Client: Which surface does this antibody Fv cover on its target, the Fic-like C-terminal domain-containing protein from Gammaproteobacteria?

Consultant: It covers a helical face rich in basic residues, along with the neighbouring strand and loops. The structures and changes in binding are all predicted, not measured.

Client: The target is: MLEMILRALEQSLTPQVGELLAALKGEMSREAIQSALQLQDRKSFRERYLQPALNAGWIEMTLPDKPNSRLQKYRLTAEGAVQRRQQ

The starting design is: VH: EVQLVQSGAEVKKPGASVKVSCKASGYTLYSDIRHWVRQAPGQGLEWIGGILVYSGTAFYRRKFQGRVTMTADTSTSTVYMELSSLRSEDTAVYYCARSDVLKPAFHYWGQGTLVTVSS VL: DVQVTQSPSSLSASVGDRVTITCRSSESVLSDDGYDYLSWYLHKPGKAPQLLIYEASNRASGVPDRFSGSGSGTDFTLTISSLQPEDFATYYCQQTHGDEYTFGQGTKVEIK

Here is the predicted structure of the unmutated complex.
């Protein structure tokens, strides 16, 4: 349990995830976050920013019962807010 | 390596309910989605639904809406699927599988649980 | 609802043959993140399904390189470049773009 959580946190402690946490204001769509970070490559955004932040539990979906919804947005969790303040 | 271990085979009568468990070990992520897939004799694979383990939020194939309930125990990384009002066509091997939120391919599978519904 | 249909339903082939299985989706499975959410699985009786290909063309860990996937949008292909005796199985495509994560009906590959 602890070892598995620490591994997820280690993989998410990157400058890219830090930038995502800093850019998040309220609830934002994937496209809004990517635009705020001025990133063009949607695949790299998913792999290096969005997925790792979700893996660490620092952000969460606003529509968790419809993971593929086009109305999906993301927001900081309480733990993500703590992580942002520490960086 | 992630391993998914399911509860043992069940024999039920029509009208009963069955509850199957799926425990994960190895790597665990906050983005863990656990899925249930079944295969009836002579049939293909059929997705039943999934649950975001850490939020406890489930989403179901419409065919099963109202008959299936998925729950999670985050302390043990165990999910449960309960299927009610069983019929003979619910006889199948039930598999659990795991994906991530943004990468919804099923990389890890449990060993399967045979559920037999017979009068 | 996004539906996927495989072709053929079954085939017989010899060891060493090139085998091609197709999967057609009723709607595009190309997501806003630039990935096609189409996977291929191998399933043998008495065993759990095994992921072969995800995101249309990415080979899963431990899968031999004779397996490859191609296509985008609505039309997808699984290719086995040189069929081996252990490749006798039923193959399924699956889309995970829609609200329901539907599988194709399966393609049974039999060794002559």
């Amino acid at each position: 349990m602890l070892e598995m959580i620490l591994r997820a946190l280690e993989q998410s402690l990157t400058p890219q995830v830090g930038e995502l946490l800093a850019a998040l204001k309220g609830e934002m769509s994937r496209e809004a976050i990517q635009s705020a970070l001025q990133l063009q490559d949607r695949k790299s955004f998913r792999e290096r920013y969005l997925q790792p932040a979700l893996n660490a539990g620092w952000i969460e979906m606003t529509l968790p019962d419809k993971p593929n919804s086009r109305l999906q947005k993301y927001r900081l969790t309480a733990e993500g807010a703590v992580q942002r303040r520490q960086q | 390596e992630v391993q998914l271990v399911q509860s043992g085979a069940e024999v039920k009568k029509p009208g009963a309910s069955v509850k199957v468990s799926c425990k994960a070990s190895g790597y665990t992520l906050y983005s863990d989605i656990r899925h249930w897939v079944r295969q009836a004799p002579g049939q293909g694979l059929e997705w039943i639904g999934g649950i975001l383990v850490y939020s406890g939020t489930a989403f179901y194939r419409r065919k099963f809406q109202g008959r299936v309930t998925m729950t999670a125990d985050t302390s043990t990384s165990t999910v449960y699927m309960e299927l009610s009002s069983l019929r003979s066509e619910d006889t199948a091997v039930y598999y659990c599988a795991r994906s991530d939120v943004l990468k919804p391919a099923f990389h890890y599978w449990g060993q399967g649980t045979l559920v037999t519904v017979s009068s | 609802d996004v539906q996927v249909t495989q072709s053929p339903s079954s085939l017989s082939a010899s060891v060493g043959d090139r085998v091609t299985i197709t999967c057609r989706s009723s709607e595009s499975v190309l997501s806003d993140d630039g990935y096609d959410y189409l996977s291929w699985y191998l399933h043998k009786p008495g065993k759990a399904p095994q992921l072969l290909i995800y995101e249309a063309s990415n080979r899963a860990s431990g899968v031999p390189d004779r397996f490859s996937g191609s296509g985008s949008g609505t039309d997808f292909t699984l290719t086995i470049s040189s069929l081996q005796p252990e490749d006798f199985a039923t193959y399924y495509c699956q889309q995970t773009h829609g609200d329901e994560y539907t599988f194709g009906q399966g393609t049974k590959v039999e060794i002559k």

Consultant: Numbering is sequential along each chain. Antibody residues are marked heavy or light; all others are the target's.

Client: The first round puts histidine in place of heavy Tyr30, arginine in place of heavy Ser55 and phenylalanine in place of light Tyr35. What happens?

Consultant: Heavy Tyr30 lies along Asn55 to Gly57, heavy Ser55 grazes Pro64, and light Tyr35 rests on Lys43 and Arg46 while hydrogen-bonding to Glu47. Predicted binding is improved, making this the running best. The histidine adds a hydrogen bond to Asn55's backbone, the arginine pairs with Glu60 and bonds to Met61's backbone, and the phenylalanine keeps the packing without the Glu47 bond. The added bonds may help, but no swap is isolated.

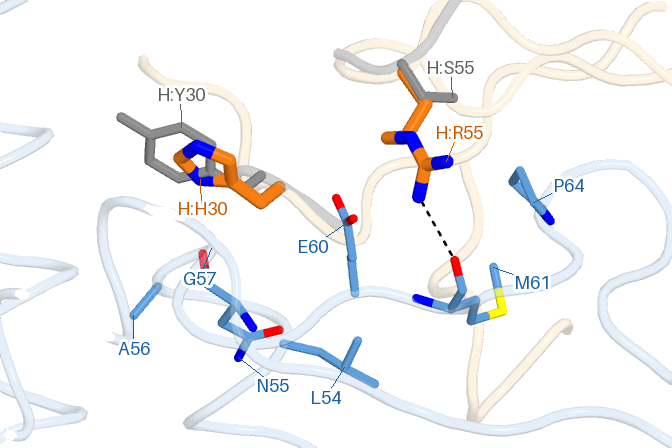
Histidine in place of heavy Tyr30 and arginine in place of heavy Ser55 near Asn55 and Glu60, with old side chains gray, new ones orange and target residues blue. Throughout, dashed lines are the polar contacts of just the one model drawn; the text follows the consensus of the predictions, so the two can differ.

Client: And isoleucine in place of heavy His30, with leucine in place of heavy Phe59?

Consultant: The histidine bonds to Asn55, and the phenylalanine covers Pro67. The variant ranks far worse and has no reliable pose. Either ring may matter, but there are no contacts to judge by.

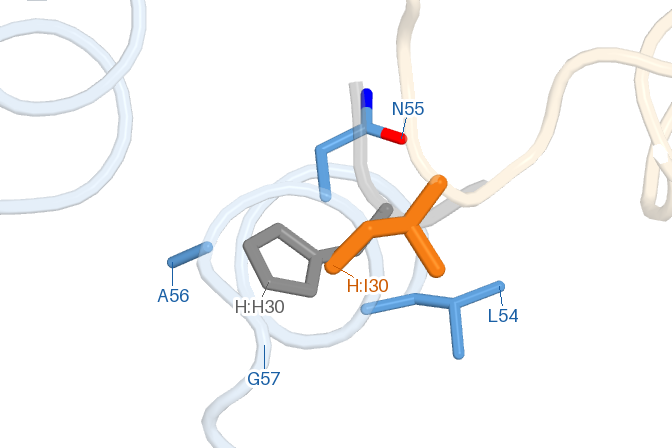
Isoleucine in place of heavy His30, beside Leu54 to Gly57.

Client: What about isoleucine in place of heavy Tyr27, arginine in place of light Asp33 and valine in place of light Phe35?

Consultant: The tyrosine touches Met4 and Ala8, the aspartate pairs with Arg30, and the phenylalanine rests on Lys43 and Arg46. This scores far below the running best and cannot be placed confidently. Reversing a charge beside Arg30 plausibly causes repulsion, though two rings also disappear.

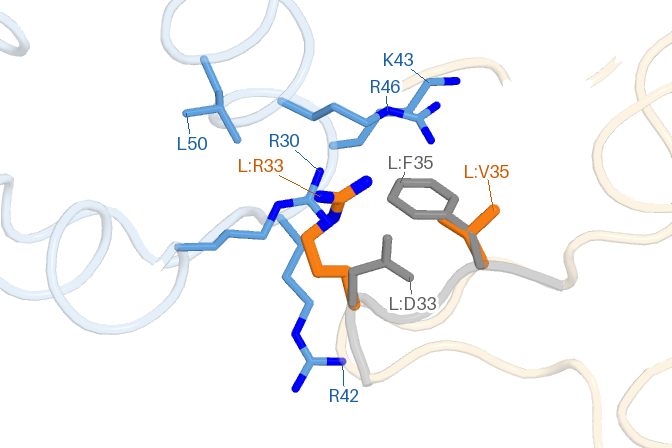
Arginine in place of light Asp33 and valine in place of light Phe35, overlaid on the earlier pose near Arg30, Lys43 and Arg46.

Client: Next come glutamine in place of heavy Gly26, aspartate in place of heavy Leu29 and lysine in place of light Phe35.

Consultant: The glycine brushes Met4, the leucine meets Asn55, and the ring lies against Lys43 and Arg46. Predicted binding is sharply reduced, and the pose is uncertain. A lysine facing two positive residues is one likely cause.

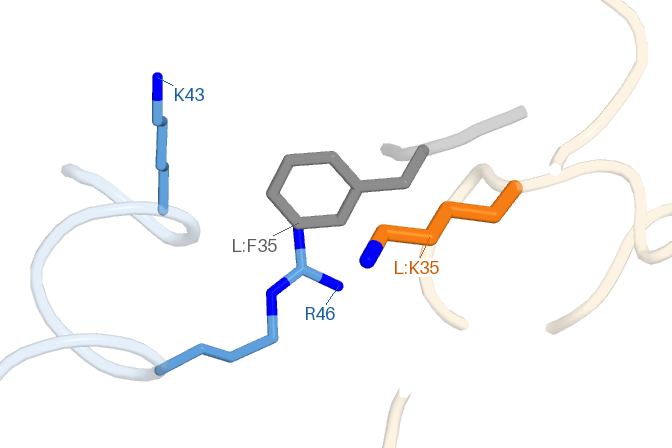
Lysine in place of light Phe35, beside Lys43 and Arg46.

Client: How does leucine in place of heavy His30 fare, with serine in place of heavy Arg55?

Consultant: The histidine bonds to Asn55, the arginine to Glu60 and Met61. The pair ranks worse. Leucine touches Asn55 without either hydrogen bond, and serine makes no lasting contact, so either loss could be responsible.

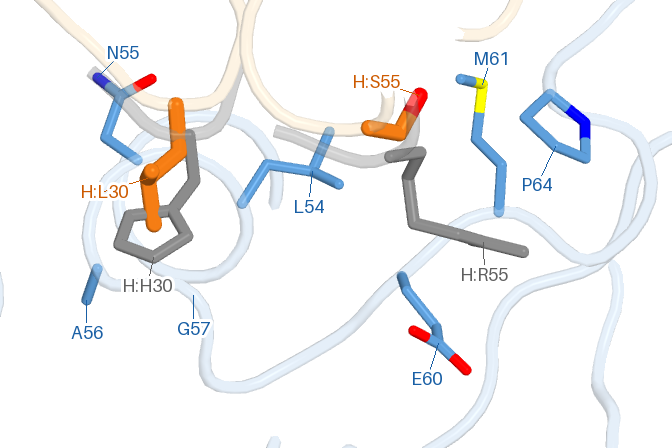
Leucine in place of heavy His30 and serine in place of heavy Arg55, near Asn55, Glu60 and Met61.

Client: Suppose serine in place of heavy Arg55 comes instead with serine in place of light Gly98?

Consultant: The arginine pairs with Glu60, and the glycine's backbone bonds to Asn68. Predicted binding is essentially unchanged, so the running best stays. The Asn68 bond survives while the salt bridge goes. That suggests the bridge is dispensable, and that losing heavy His30 is the previous round's larger cost.

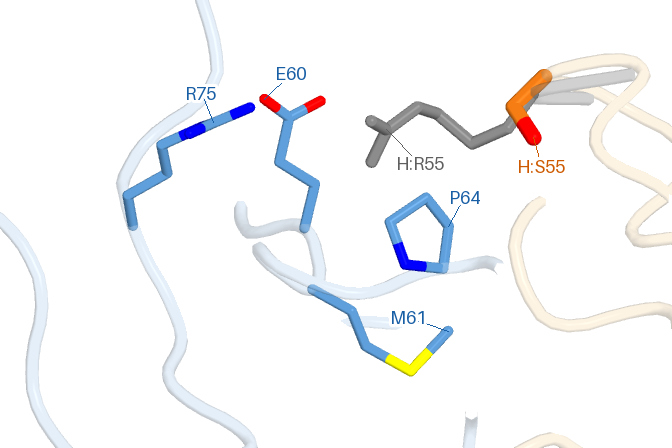
Serine in place of heavy Arg55, near Glu60, Met61, Pro64 and Arg75.

Client: What of asparagine in place of light Phe35 and tryptophan in place of light Tyr37?

Consultant: The phenylalanine covers Lys43 and Arg46; the tyrosine just reaches Arg30 and Arg46. By the model, this is less likely to bind. Asparagine only skims Arg46, tryptophan finds no stable partner, and heavy Lys103 loses its Glu47 salt bridge. A ring at light position 35 probably suits the long hydrocarbon stems of lysine and arginine better than a small amide does.

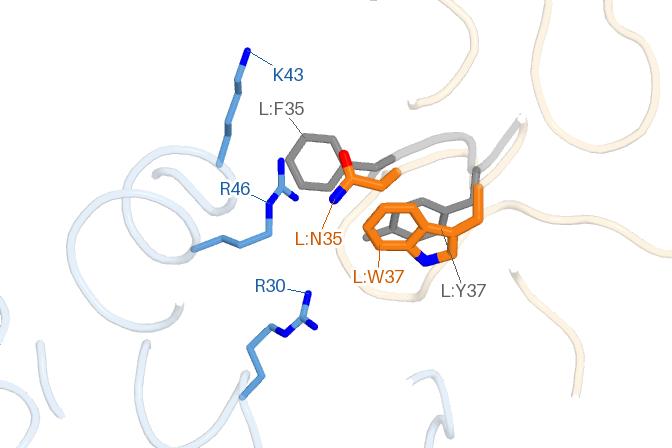
Asparagine in place of light Phe35 and tryptophan in place of light Tyr37, near Arg30, Lys43 and Arg46.

Client: And lysine in place of heavy Arg55, with serine in place of light Asp32?

Consultant: In the running best, these form salt bridges with Glu60 and Arg70 respectively. The variant ranks about level and is not kept. Lysine still pairs with Glu60, and serine hydrogen-bonds to Glu31, perhaps offsetting the lost Arg70 bridge.

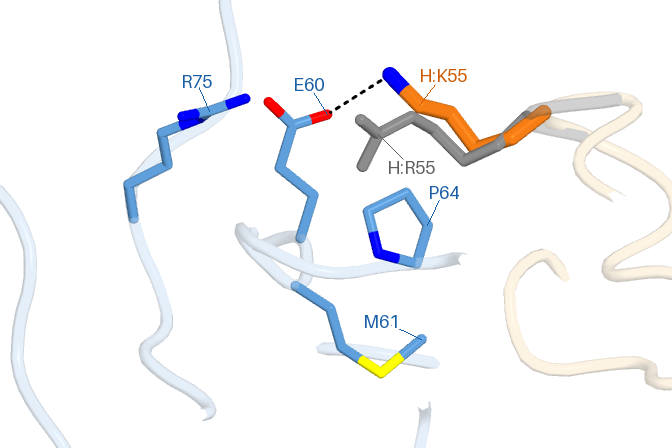
Lysine in place of heavy Arg55, near Glu60 and Arg75.

Client: This round has histidine in place of heavy Arg55, isoleucine in place of heavy Leu102 and threonine in place of light Gly98.

Consultant: The arginine meets Glu60, the glycine meets Asn68, and the leucine sits among Arg46, Leu50, Gln51 and Leu54. The set is predicted to destabilize the complex. Histidine touches only Pro64, while isoleucine and threonine keep the old partners; heavy His30 loses one Asn55 bond. Branching close to the backbone may fit poorly, but the contacts give no clear explanation.

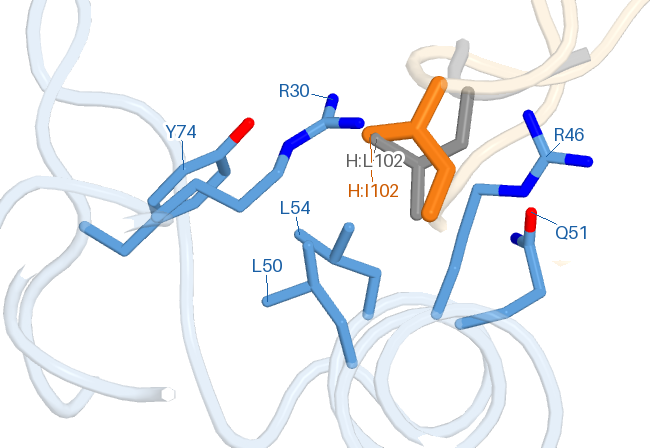
Isoleucine in place of heavy Leu102, among Arg46, Leu50, Gln51 and Leu54.

Client: What follows from valine in place of heavy Thr57, asparagine in place of heavy Asp100 and tyrosine in place of light His97?

Consultant: The threonine lies on Pro64 and Asp65, the aspartate bonds to Gln51, and the histidine's backbone bonds to Asn68. This scores above the running best and replaces it. Valine keeps the same partners, both hydrogen bonds fade to glancing contacts, and heavy Leu52 and heavy Val101 gain packing against Met61 and Leu54 respectively. Better nonpolar contact may explain the combined gain.

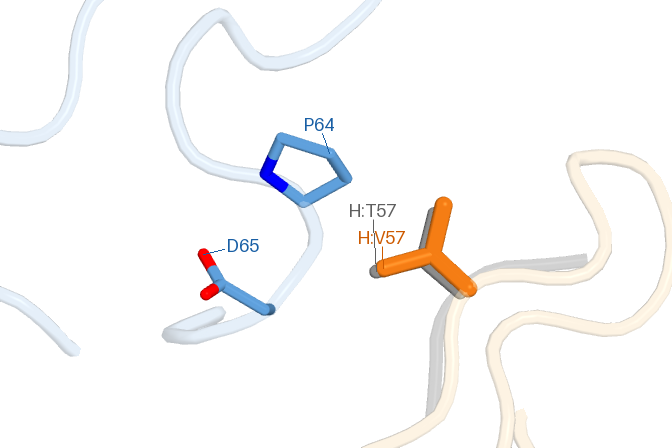
Valine in place of heavy Thr57, beside Pro64 and Asp65.

Client: Then tryptophan in place of light Tyr37, with aspartate in place of both light Ser57 and light Asn58?

Consultant: Only the tyrosine steadily touches the target, now at Asn68. The ranking hardly moves, and the swaps are dropped. Tryptophan keeps that contact and light Asp58 pairs with Lys43, but heavy His30 loses a backbone bond to Asn55, so gains and losses may cancel.

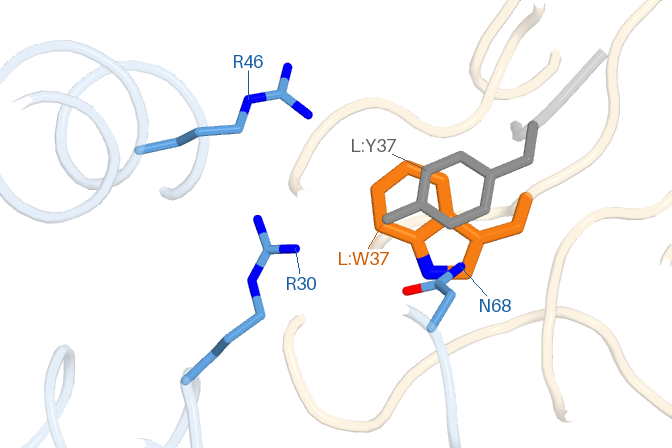
Tryptophan in place of light Tyr37, near Arg30, Arg46 and Asn68.

Client: How about alanine in place of heavy Val57 and leucine in place of light Asp33?

Consultant: The valine rests on Pro64 and Asp65; the aspartate pairs with Arg30. Predicted binding is about unchanged, and the running best stands. Alanine retains both partners, while leucine settles against Arg30, Phe45 and Arg46. That packing, and a new bridge from light Asp32 to Arg30, may compensate for the missing charge.

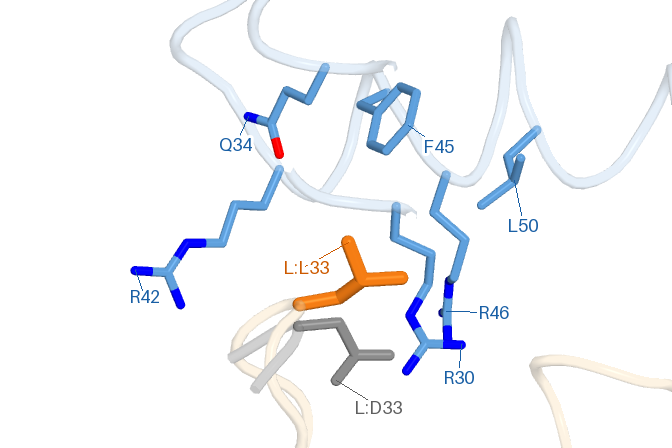
Leucine in place of light Asp33, near Arg30, Phe45 and Arg46.

Client: And tyrosine in place of both heavy His30 and light Asp32?

Consultant: The histidine lies along Asn55 to Gly57, and the aspartate grazes Arg42 and Arg70. By the model, this is about as likely to bind, and it is not carried forward. Heavy Tyr30 keeps the backbone-to-backbone bond with Asn55, and light Tyr32 leans on Glu31 and Arg70. Either ring seems to serve at heavy position 30.

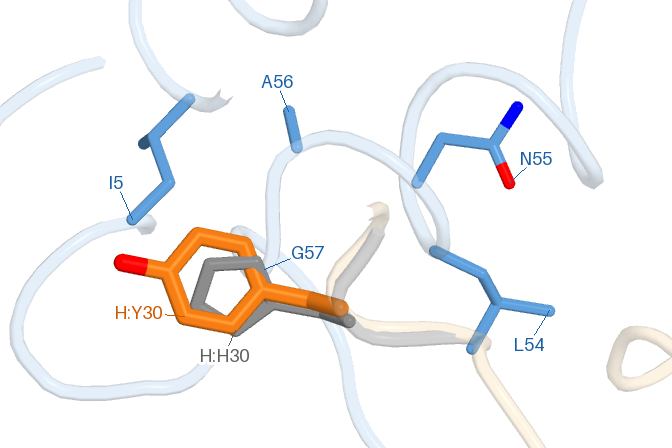
Tyrosine in place of heavy His30, near Ile5 and Asn55 to Gly57.

Client: What about aspartate in place of heavy Leu29 and arginine in place of heavy Pro104?

Consultant: The leucine contacts Asn55, and the proline scarcely reaches Asn68. The pair ranks better and becomes the running best. Aspartate still meets Asn55, while arginine lies against Asn68 and hydrogen-bonds to it. That contact may drive the gain, though the swaps are not separated. The aspartate now looks an unlikely sole cause of the fourth round's drop.

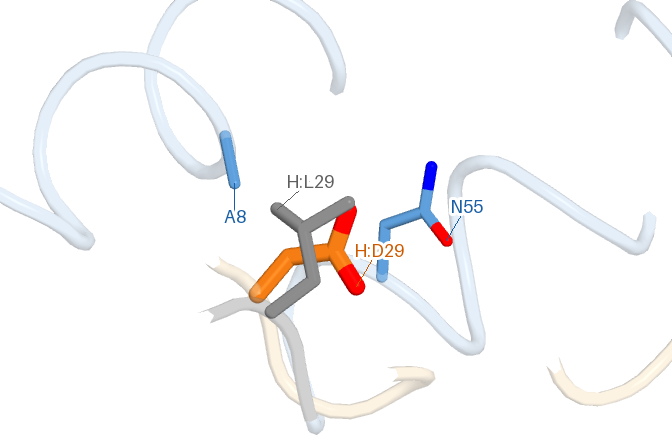
Aspartate in place of heavy Leu29, near Ala8 and Asn55.

Client: And glutamine in place of heavy His30, threonine in place of light Asp32 and proline in place of light Phe35?

Consultant: The histidine bonds to Asn55, the aspartate now pairs with Arg30, and the phenylalanine covers Lys43 and Arg46. Predicted binding is greatly reduced, with no trustworthy pose. Losing both rings probably hurts, and proline may also distort its loop.

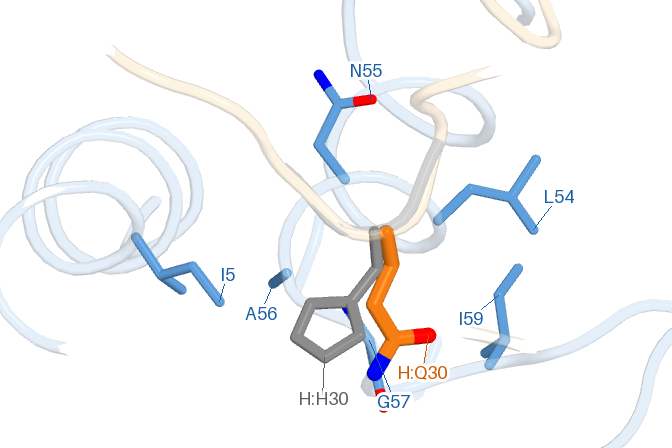
Glutamine in place of heavy His30, overlaid on the earlier pose near Ile5 and Asn55 to Gly57.

Client: Which design is best overall?

Consultant: The one from round fourteen, which ranks far better than the start. It carries Asp29, His30, Arg55, Val57, Asn100 and Arg104 in the heavy chain, and Phe35 and Tyr97 in the light chain.

Its sequence is: VH: EVQLVQSGAEVKKPGASVKVSCKASGYTDHSDIRHWVRQAPGQGLEWIGGILVYRGVAFYRRKFQGRVTMTADTSTSTVYMELSSLRSEDTAVYYCARSNVLKRAFHYWGQGTLVTVSS VL: DVQVTQSPSSLSASVGDRVTITCRSSESVLSDDGFDYLSWYLHKPGKAPQLLIYEASNRASGVPDRFSGSGSGTDFTLTISSLQPEDFATYYCQQTYGDEYTFGQGTKVEIK

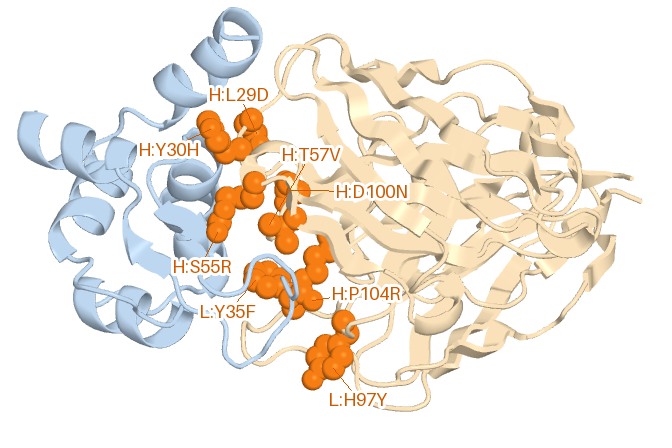
The final complex, with the target pale blue, the binder pale orange and side chains that differ from the start as orange spheres.

Client: So what does this target want from a binder?

Consultant: The predictions favor histidine or tyrosine at heavy position 30, along Asn55 to Gly57, and an aromatic ring at light position 35, over Lys43 and Arg46. They also favor designs with heavy Leu102 against Leu50 and Leu54, a small nonpolar residue at heavy position 57 on Pro64, and hydrogen bonds to Asn68, as from heavy Arg104. Individual salt bridges from heavy position 55 and light positions 32 and 33 appear replaceable. Since every swap comes with others, these remain inferences. The predictions argue against aliphatic residues or glutamine at heavy position 30, removing the ring at light position 35, and positive charge at light positions 33 and 35, which face the target's basic patch.